The starting design was a 91-residue minibinder set against a HalOD1 output domain-containing protein from Halostella, with one strand paired to a target strand and one helix lying across the target's helical face.

Target sequence: MHSEGPVGVEIAKRIASIEDVDPTDLEPPLYDAIDLDALDAFLRSSHPDETTVEFRYEQYSITVDSAGDVRVDVPYDTASGSQSQKRQTSD

Starting design: SPPPYNPYAKINIPLAKYLPKKGGKDSKKRIRRNVREGRFPFRLLLKIMSKEQLKKRLKENAEEQYKKEGYLKEDVDFFIKEVIKVIDSIN

Predicted structure:
């Protein structure tokens, strides 16, 4: 089993923690949204020391910086309703 | 098949690496050198966003920072022009 790379693993962990699932169970898979290997290689580059990349995965806006720090935001309007997830029932 | 581009991908880079805050007689020469001889990994970014997305986003990023940081508009426009040339030259 191979990890997605350091940044992809960290992103998956953050989202999975919010959704209370195992990172390997994210649906759709994170690699459907962005080339995770290219993202990781770019962030590891020697030049972009103050650069961030932002992208969307489902209702989330994900921001990653060159230090590998991940921020997960929910855009104000429509994502609040989607974040409650009608598929997720409380027991 | 290559992974799809993320239609919402955004990169944020600091203009301070490219633009003098005061401008000056040699500002365009310095901007061109910093853009052309910089080691910024545009090629990796083109694996996660199209040339059109990247050019549009870099223009937006520069215009956002120009207003906040007090750069000369003339220098910002020249920077954008030079970056577009570099991006268009990548195969």

All structures and binding outcomes here were predicted by computation, not measured.

Along the strand, binder Lys10 and Asn12 made backbone hydrogen bonds with target Glu54 and Thr52. In the flanking loops, binder Asn6 hydrogen-bonded to the backbone of target Ala33 and Arg56, and binder Lys17 formed a salt bridge with target Asp49. The binder's helix gathered Phe40, Pro41, Leu44 and Leu45 around target Phe42, while its Lys47 and Ile48 reached target Ala38 and Ile34, respectively. Each candidate was built from and compared with the reference, the best design so far.

With L44F/I48V, predicted binding was sharply reduced. The pose shifted: binder Phe44 left target Ala41 and Phe42 for Ile34, Ala38, Leu39 and Phe55, and the shorter Val48 had no steady partner. Binder Asn6 also lost its bond to target Ala33, so the disturbance reached beyond the helix.

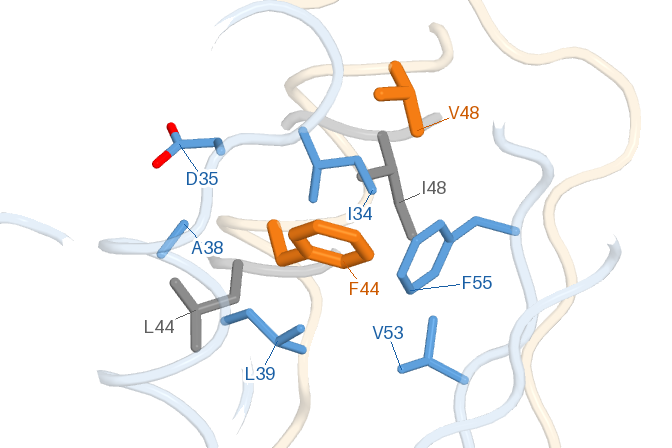
L44F/I48V near target Ile34, Ala38, Leu39 and Phe55, with the old binder overlaid on the new pose (old side chains gray, new ones orange, target residues blue). Here and below, any dashes link polar atoms that lie close in one sampled model; the discussion ignores those that don't recur across predictions.

F40Y/L45F/K47G was predicted to be strongly deleterious. Binder Phe45 kept target Phe42 and reached Val53, but Tyr40 lost that ring and Gly47 only grazed the target. Glycine removes a side chain and tends to destabilize helices, either of which may have contributed.

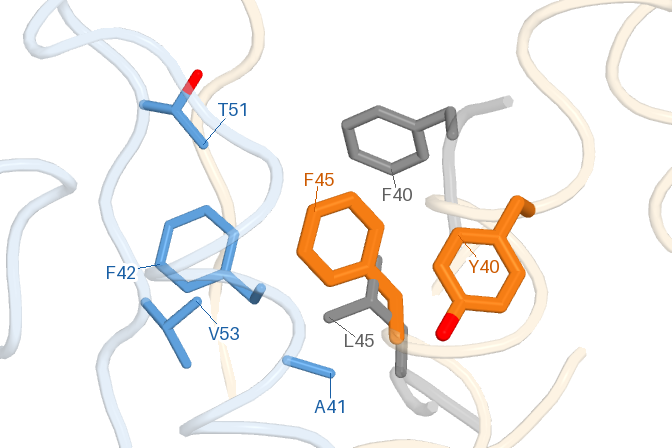
F40Y/L45F near target Ala41, Phe42 and Val53, with the old binder overlaid on the new pose.

K17L/P41V/L45Q also greatly reduced predicted binding. Binder Leu17 could not form the salt bridge with target Asp49, and Val41 kept target Phe42 but lost Ser45. Binder Gln45 still met Phe42, though a polar amide is probably a poorer partner for it than leucine.

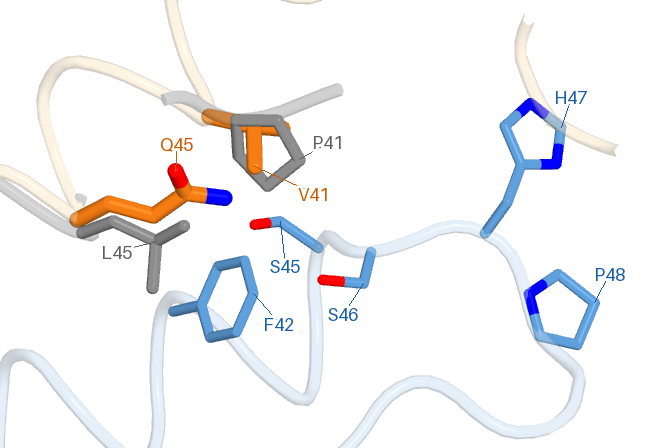
P41V/L45Q beside target Phe42 and Ser45.

F40M/K47R improved predicted binding and became the reference. Binder Arg47 retained the contact with target Ala38 and added a salt bridge to Asp35, while Met40 gave up steady contact with the target. Arginine's long reach and broad charged group suit an exposed carboxylate, making it the likelier source of the gain, although it was not tested alone.

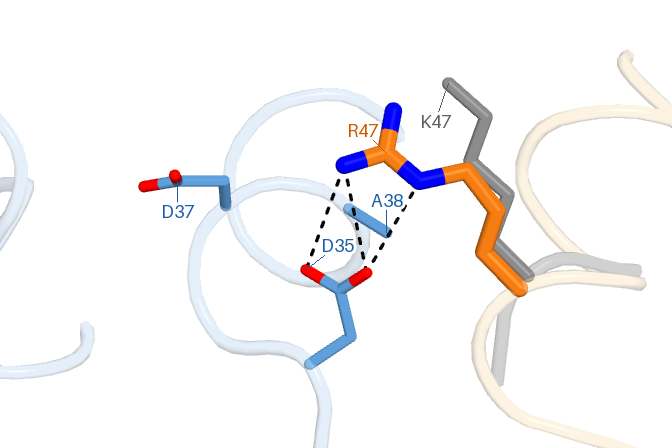
K47R beside target Asp35, Asp37 and Ala38.

For K10F/P41G/L45M, predicted binding was greatly reduced. The binder adopted a different pose, its Phe10 pairing with target Gly8 instead of Glu54. Neither Gly41 nor Met45 held the target, suggesting that loosening the cluster around target Phe42 let the binder settle elsewhere.

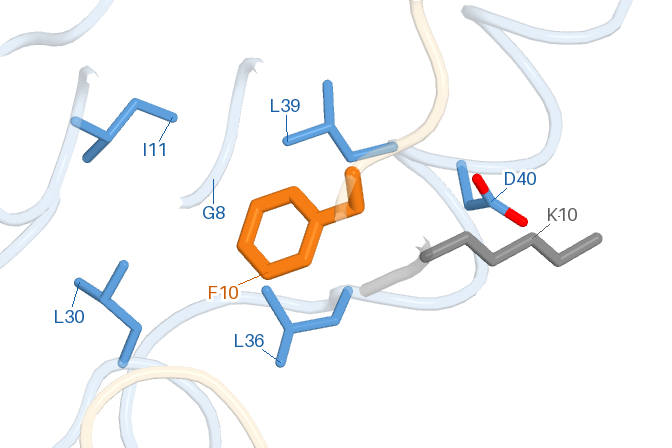
K10F near target Gly8, Leu36 and Leu39, with the old binder overlaid on the new pose.

P14Y/P41T was predicted to be deleterious. Binder Tyr14 still rested on target Glu50, and Thr41 on target Phe42, so the contacts offered little explanation. Losing the backbone rigidity of the prolines is one possibility.

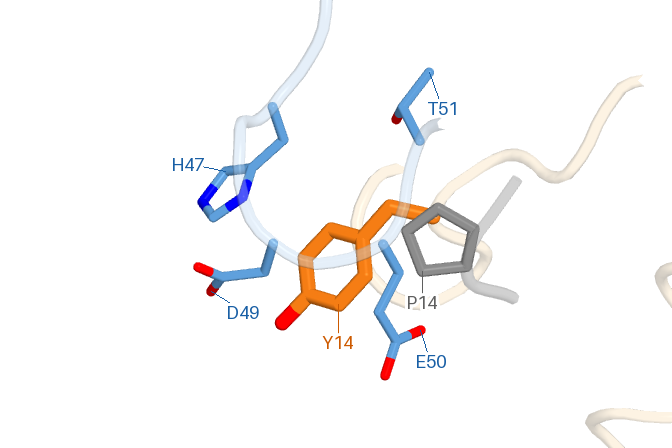
P14Y near target Asp49, Glu50 and Thr51.

P4G/I11R/L44F brought a large reduction in predicted binding, and no reliable placement of the binder emerged. Binder Pro4 had made no steady contact, but Ile11 had lain against target Val53, and Leu44 against Ala41 and Phe42. A charged arginine beside that valine could be costly, though its effect could not be separated from the others.

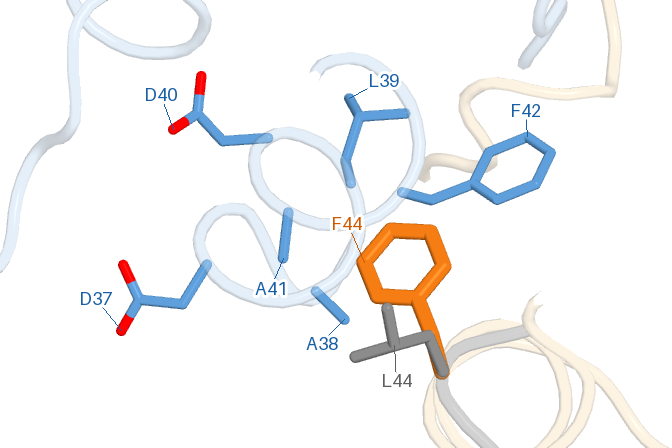
L44F near target Ala38, Ala41 and Phe42, with the candidate overlaid on the earlier pose.

N6F/Y8D reduced predicted binding. Binder Phe6, lacking asparagine's amide, lost the hydrogen bonds to target Ala33 and Arg56. Binder Asp8 only brushed Arg56, where tyrosine had packed, so opposite charges did not produce a salt bridge.

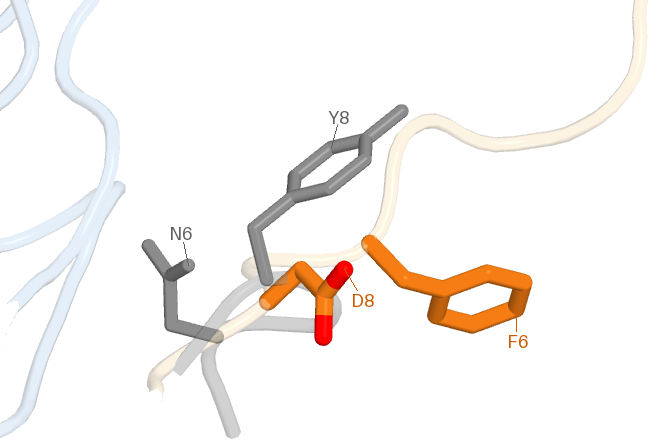
N6F/Y8D, with the old binder overlaid on the new pose and no target residue near enough to draw.

A9V/K10F was predicted to be beneficial, and both mutations were carried forward. The larger binder Val9 reached target Ile34, Phe10 preserved the pairing with target Glu54, and binder Tyr8 gained a backbone hydrogen bond to target Arg56. Valine and phenylalanine both favor strands, which may have helped extend the pairing. K10F had earlier accompanied a changed pose, a reminder that a combination's failure does not condemn each member.

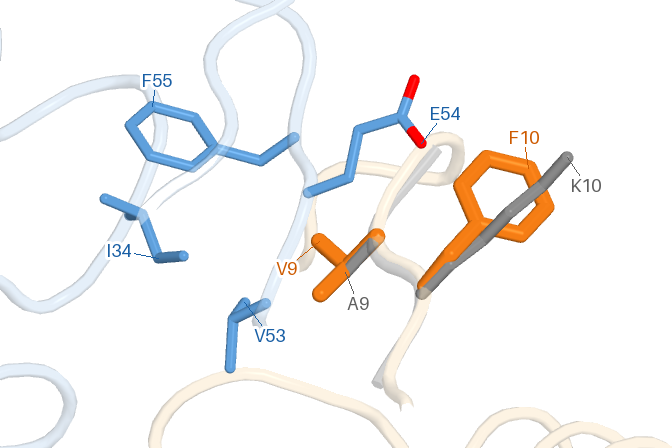
A9V/K10F beside target Ile34, Val53, Glu54 and Phe55.

Predicted binding was severely reduced by F10L/I11T, which left the binder's position uncertain. Binder Phe10 had paired with target Glu54, while Ile11 had only lightly touched Thr52 and Val53. Both replacements shrank the strand's nonpolar surface, but without a dependable pose that explanation remained tentative.

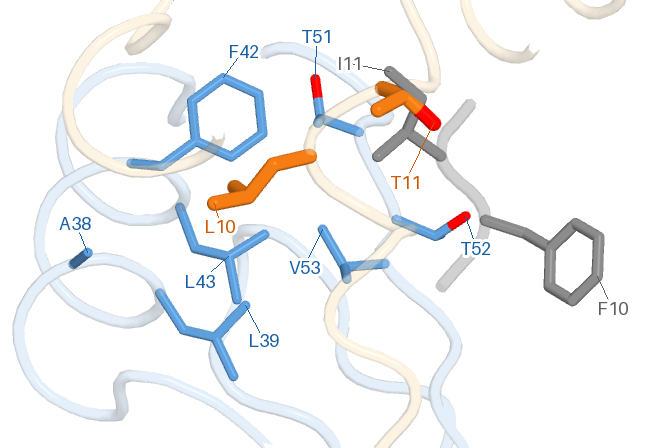
F10L/I11T near target Phe42, Thr52 and Val53, with the candidate overlaid on the earlier pose.

N6Y/F10M/R47Q was predicted to be deleterious. Binder Tyr6 lost the bonds made by asparagine, and uncharged Gln47 kept target Ala38 but lost the salt bridge to Asp35. Binder Met10 stayed hydrogen-bonded to target Glu54 without packing against it, and the backbone bond between binder Tyr8 and target Arg56 disappeared.

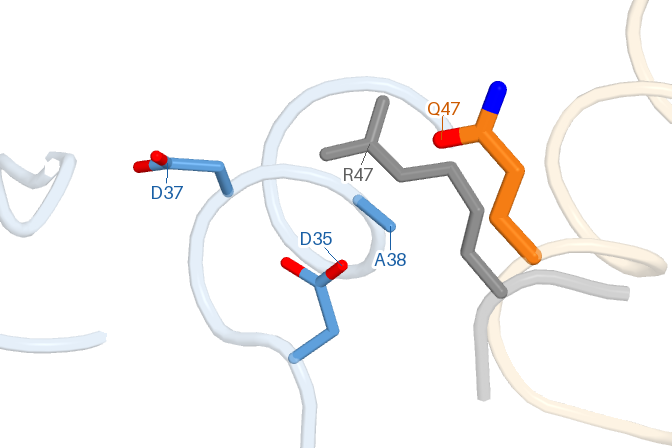
R47Q beside target Asp35, Asp37 and Ala38.

With N6E/I48N, predicted binding was reduced. Binder Glu6, whose carboxylate cannot donate hydrogen bonds as an amide does, merely skimmed target Arg56. Binder Asn48 kept target Ile34 and bonded to the backbone of Asp35, but lost Ala38. The new polar contact apparently did not repay the losses.

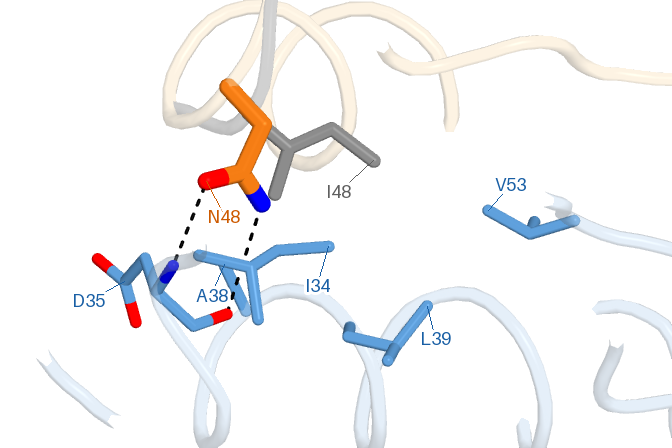
I48N near target Ile34, Asp35 and Ala38.

R47M/I48S was predicted to be highly deleterious, and the binder could not be placed with confidence. The mutations removed the charge facing target Asp35 and the branched hydrocarbon covering Ile34 and Ala38, plausibly freeing this end of the binder's helix.

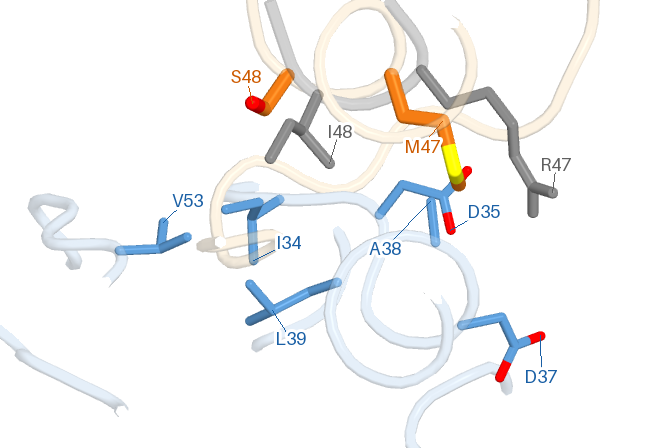
R47M/I48S near target Ile34, Asp35 and Ala38, with the candidate overlaid on the earlier pose.

Y8D/I13F reduced predicted binding. This time binder Asp8 kept both the backbone bond and the packing with target Arg56. Binder Ile13 had touched target Phe42 in the reference, whereas Phe13 only grazed Thr51, and neighboring binder Pro14 lost target Glu50. The visible losses thus centered on position 13.

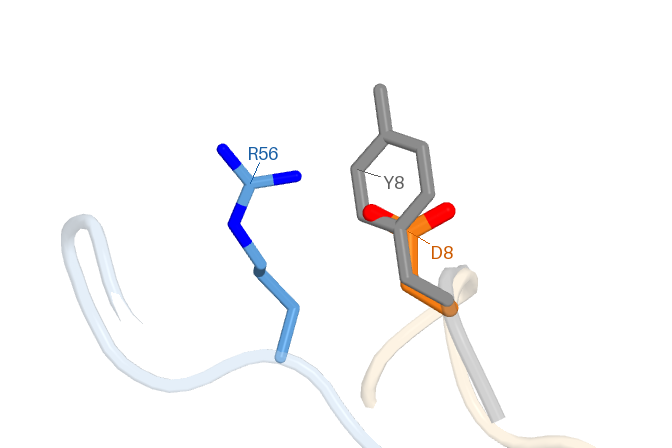
Y8D beside target Arg56.

A large reduction in predicted binding followed I13L/L44E. Binder Leu13 moved from target Phe42 to Thr51. Binder Glu44 still lay against target Ala41 and Phe42, but placing a carboxylate on this nonpolar patch probably costs hydration that nothing there repays.

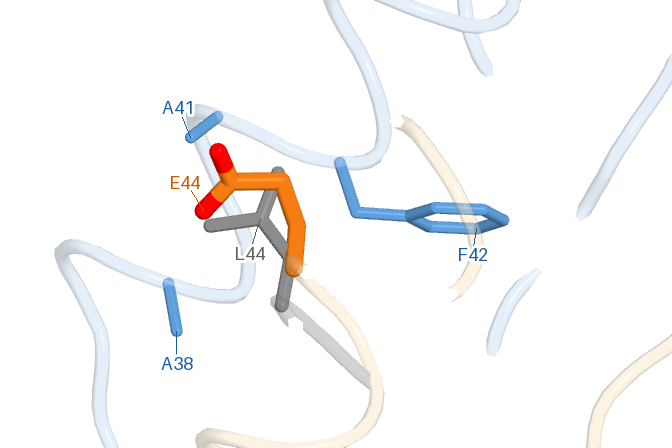
L44E against target Ala38, Ala41 and Phe42.

F10Y/L44Y left predicted binding essentially unchanged, and the reference stood. Binder Tyr10 kept the contacts with target Glu54, and Tyr44 those with target Ala41 and Phe42. Position 44 could therefore hold an aromatic ring, so size alone did not explain the earlier results with phenylalanine.

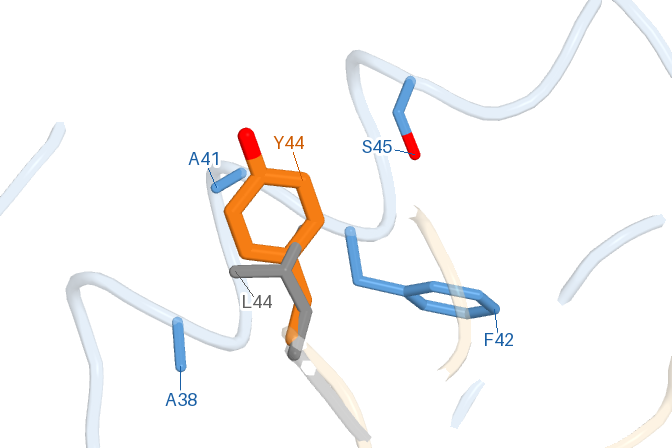
L44Y against target Ala41, Phe42 and Ser45.

P3N/P4K/L72P improved predicted binding and gave a new reference. None of these binder loop positions made steady target contact before or after, and binder Val9 even lost target Ile34. The contacts did not explain the gain, which may have reflected the binder's own conformation.

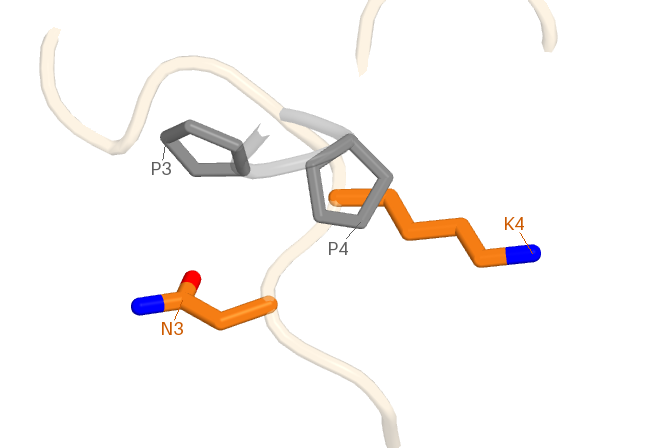
P3N/P4K, with no target residue near enough to draw.

N6E/L44F was predicted to be strongly deleterious. Binder Glu6 lost the hydrogen bonds to target Ala33 and Arg56, while Phe44 retained target Ala41 and Phe42. The visible damage was at position 6, although every candidate carrying L44F had also fared very poorly.

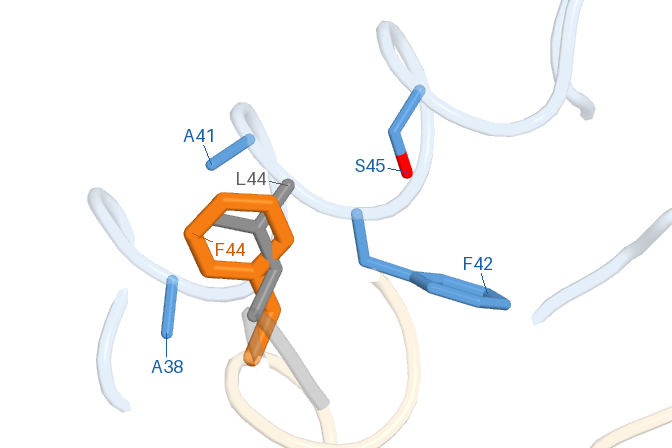
L44F against target Ala38, Ala41 and Phe42.

The best design overall combined F40M/K47R, A9V/K10F and P3N/P4K/L72P. Its predicted binding was greatly improved over the start, and its interface was modelled with confidence.

Final design: SPNKYNPYVFINIPLAKYLPKKGGKDSKKRIRRNVREGRMPFRLLLRIMSKEQLKKRLKENAEEQYKKEGYPKEDVDFFIKEVIKVIDSIN

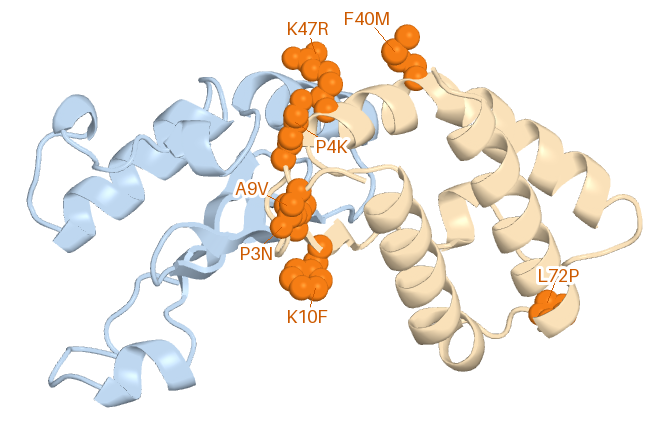
The final complex, with the target pale blue, the binder pale orange and side chains differing from the start as orange spheres.

The predictions favored a binder that held both the target's strand and its helical face. On the strand side, binder Tyr8, Phe10 and Asn12 paired through their backbones with target Arg56, Glu54 and Thr52. Position 10 did best with an aromatic side chain, and position 6 with asparagine, whose bonds to target Ala33 and Arg56 no replacement reproduced. Binder Pro14 on target Glu50 and the positive Lys17 opposite target Asp49 completed this edge.

On the helical face, the predictions favored nonpolar side chains: binder Pro41, Leu44 and Leu45 around target Phe42, and Ile48 against target Ile34. Tyrosine was tolerated at 44, and arginine was preferred at 47, where it reached target Asp35.

Changes to avoid, on these predictions, included glutamate or phenylalanine at binder position 44, smaller or polar residues at 48, loss of the charge at 47, aspartate at 8, and replacement of Asn6, Ile11, Ile13, Pro41 or Leu45. Since every mutation was tested in combination, these preferences remain inferences about the individual positions.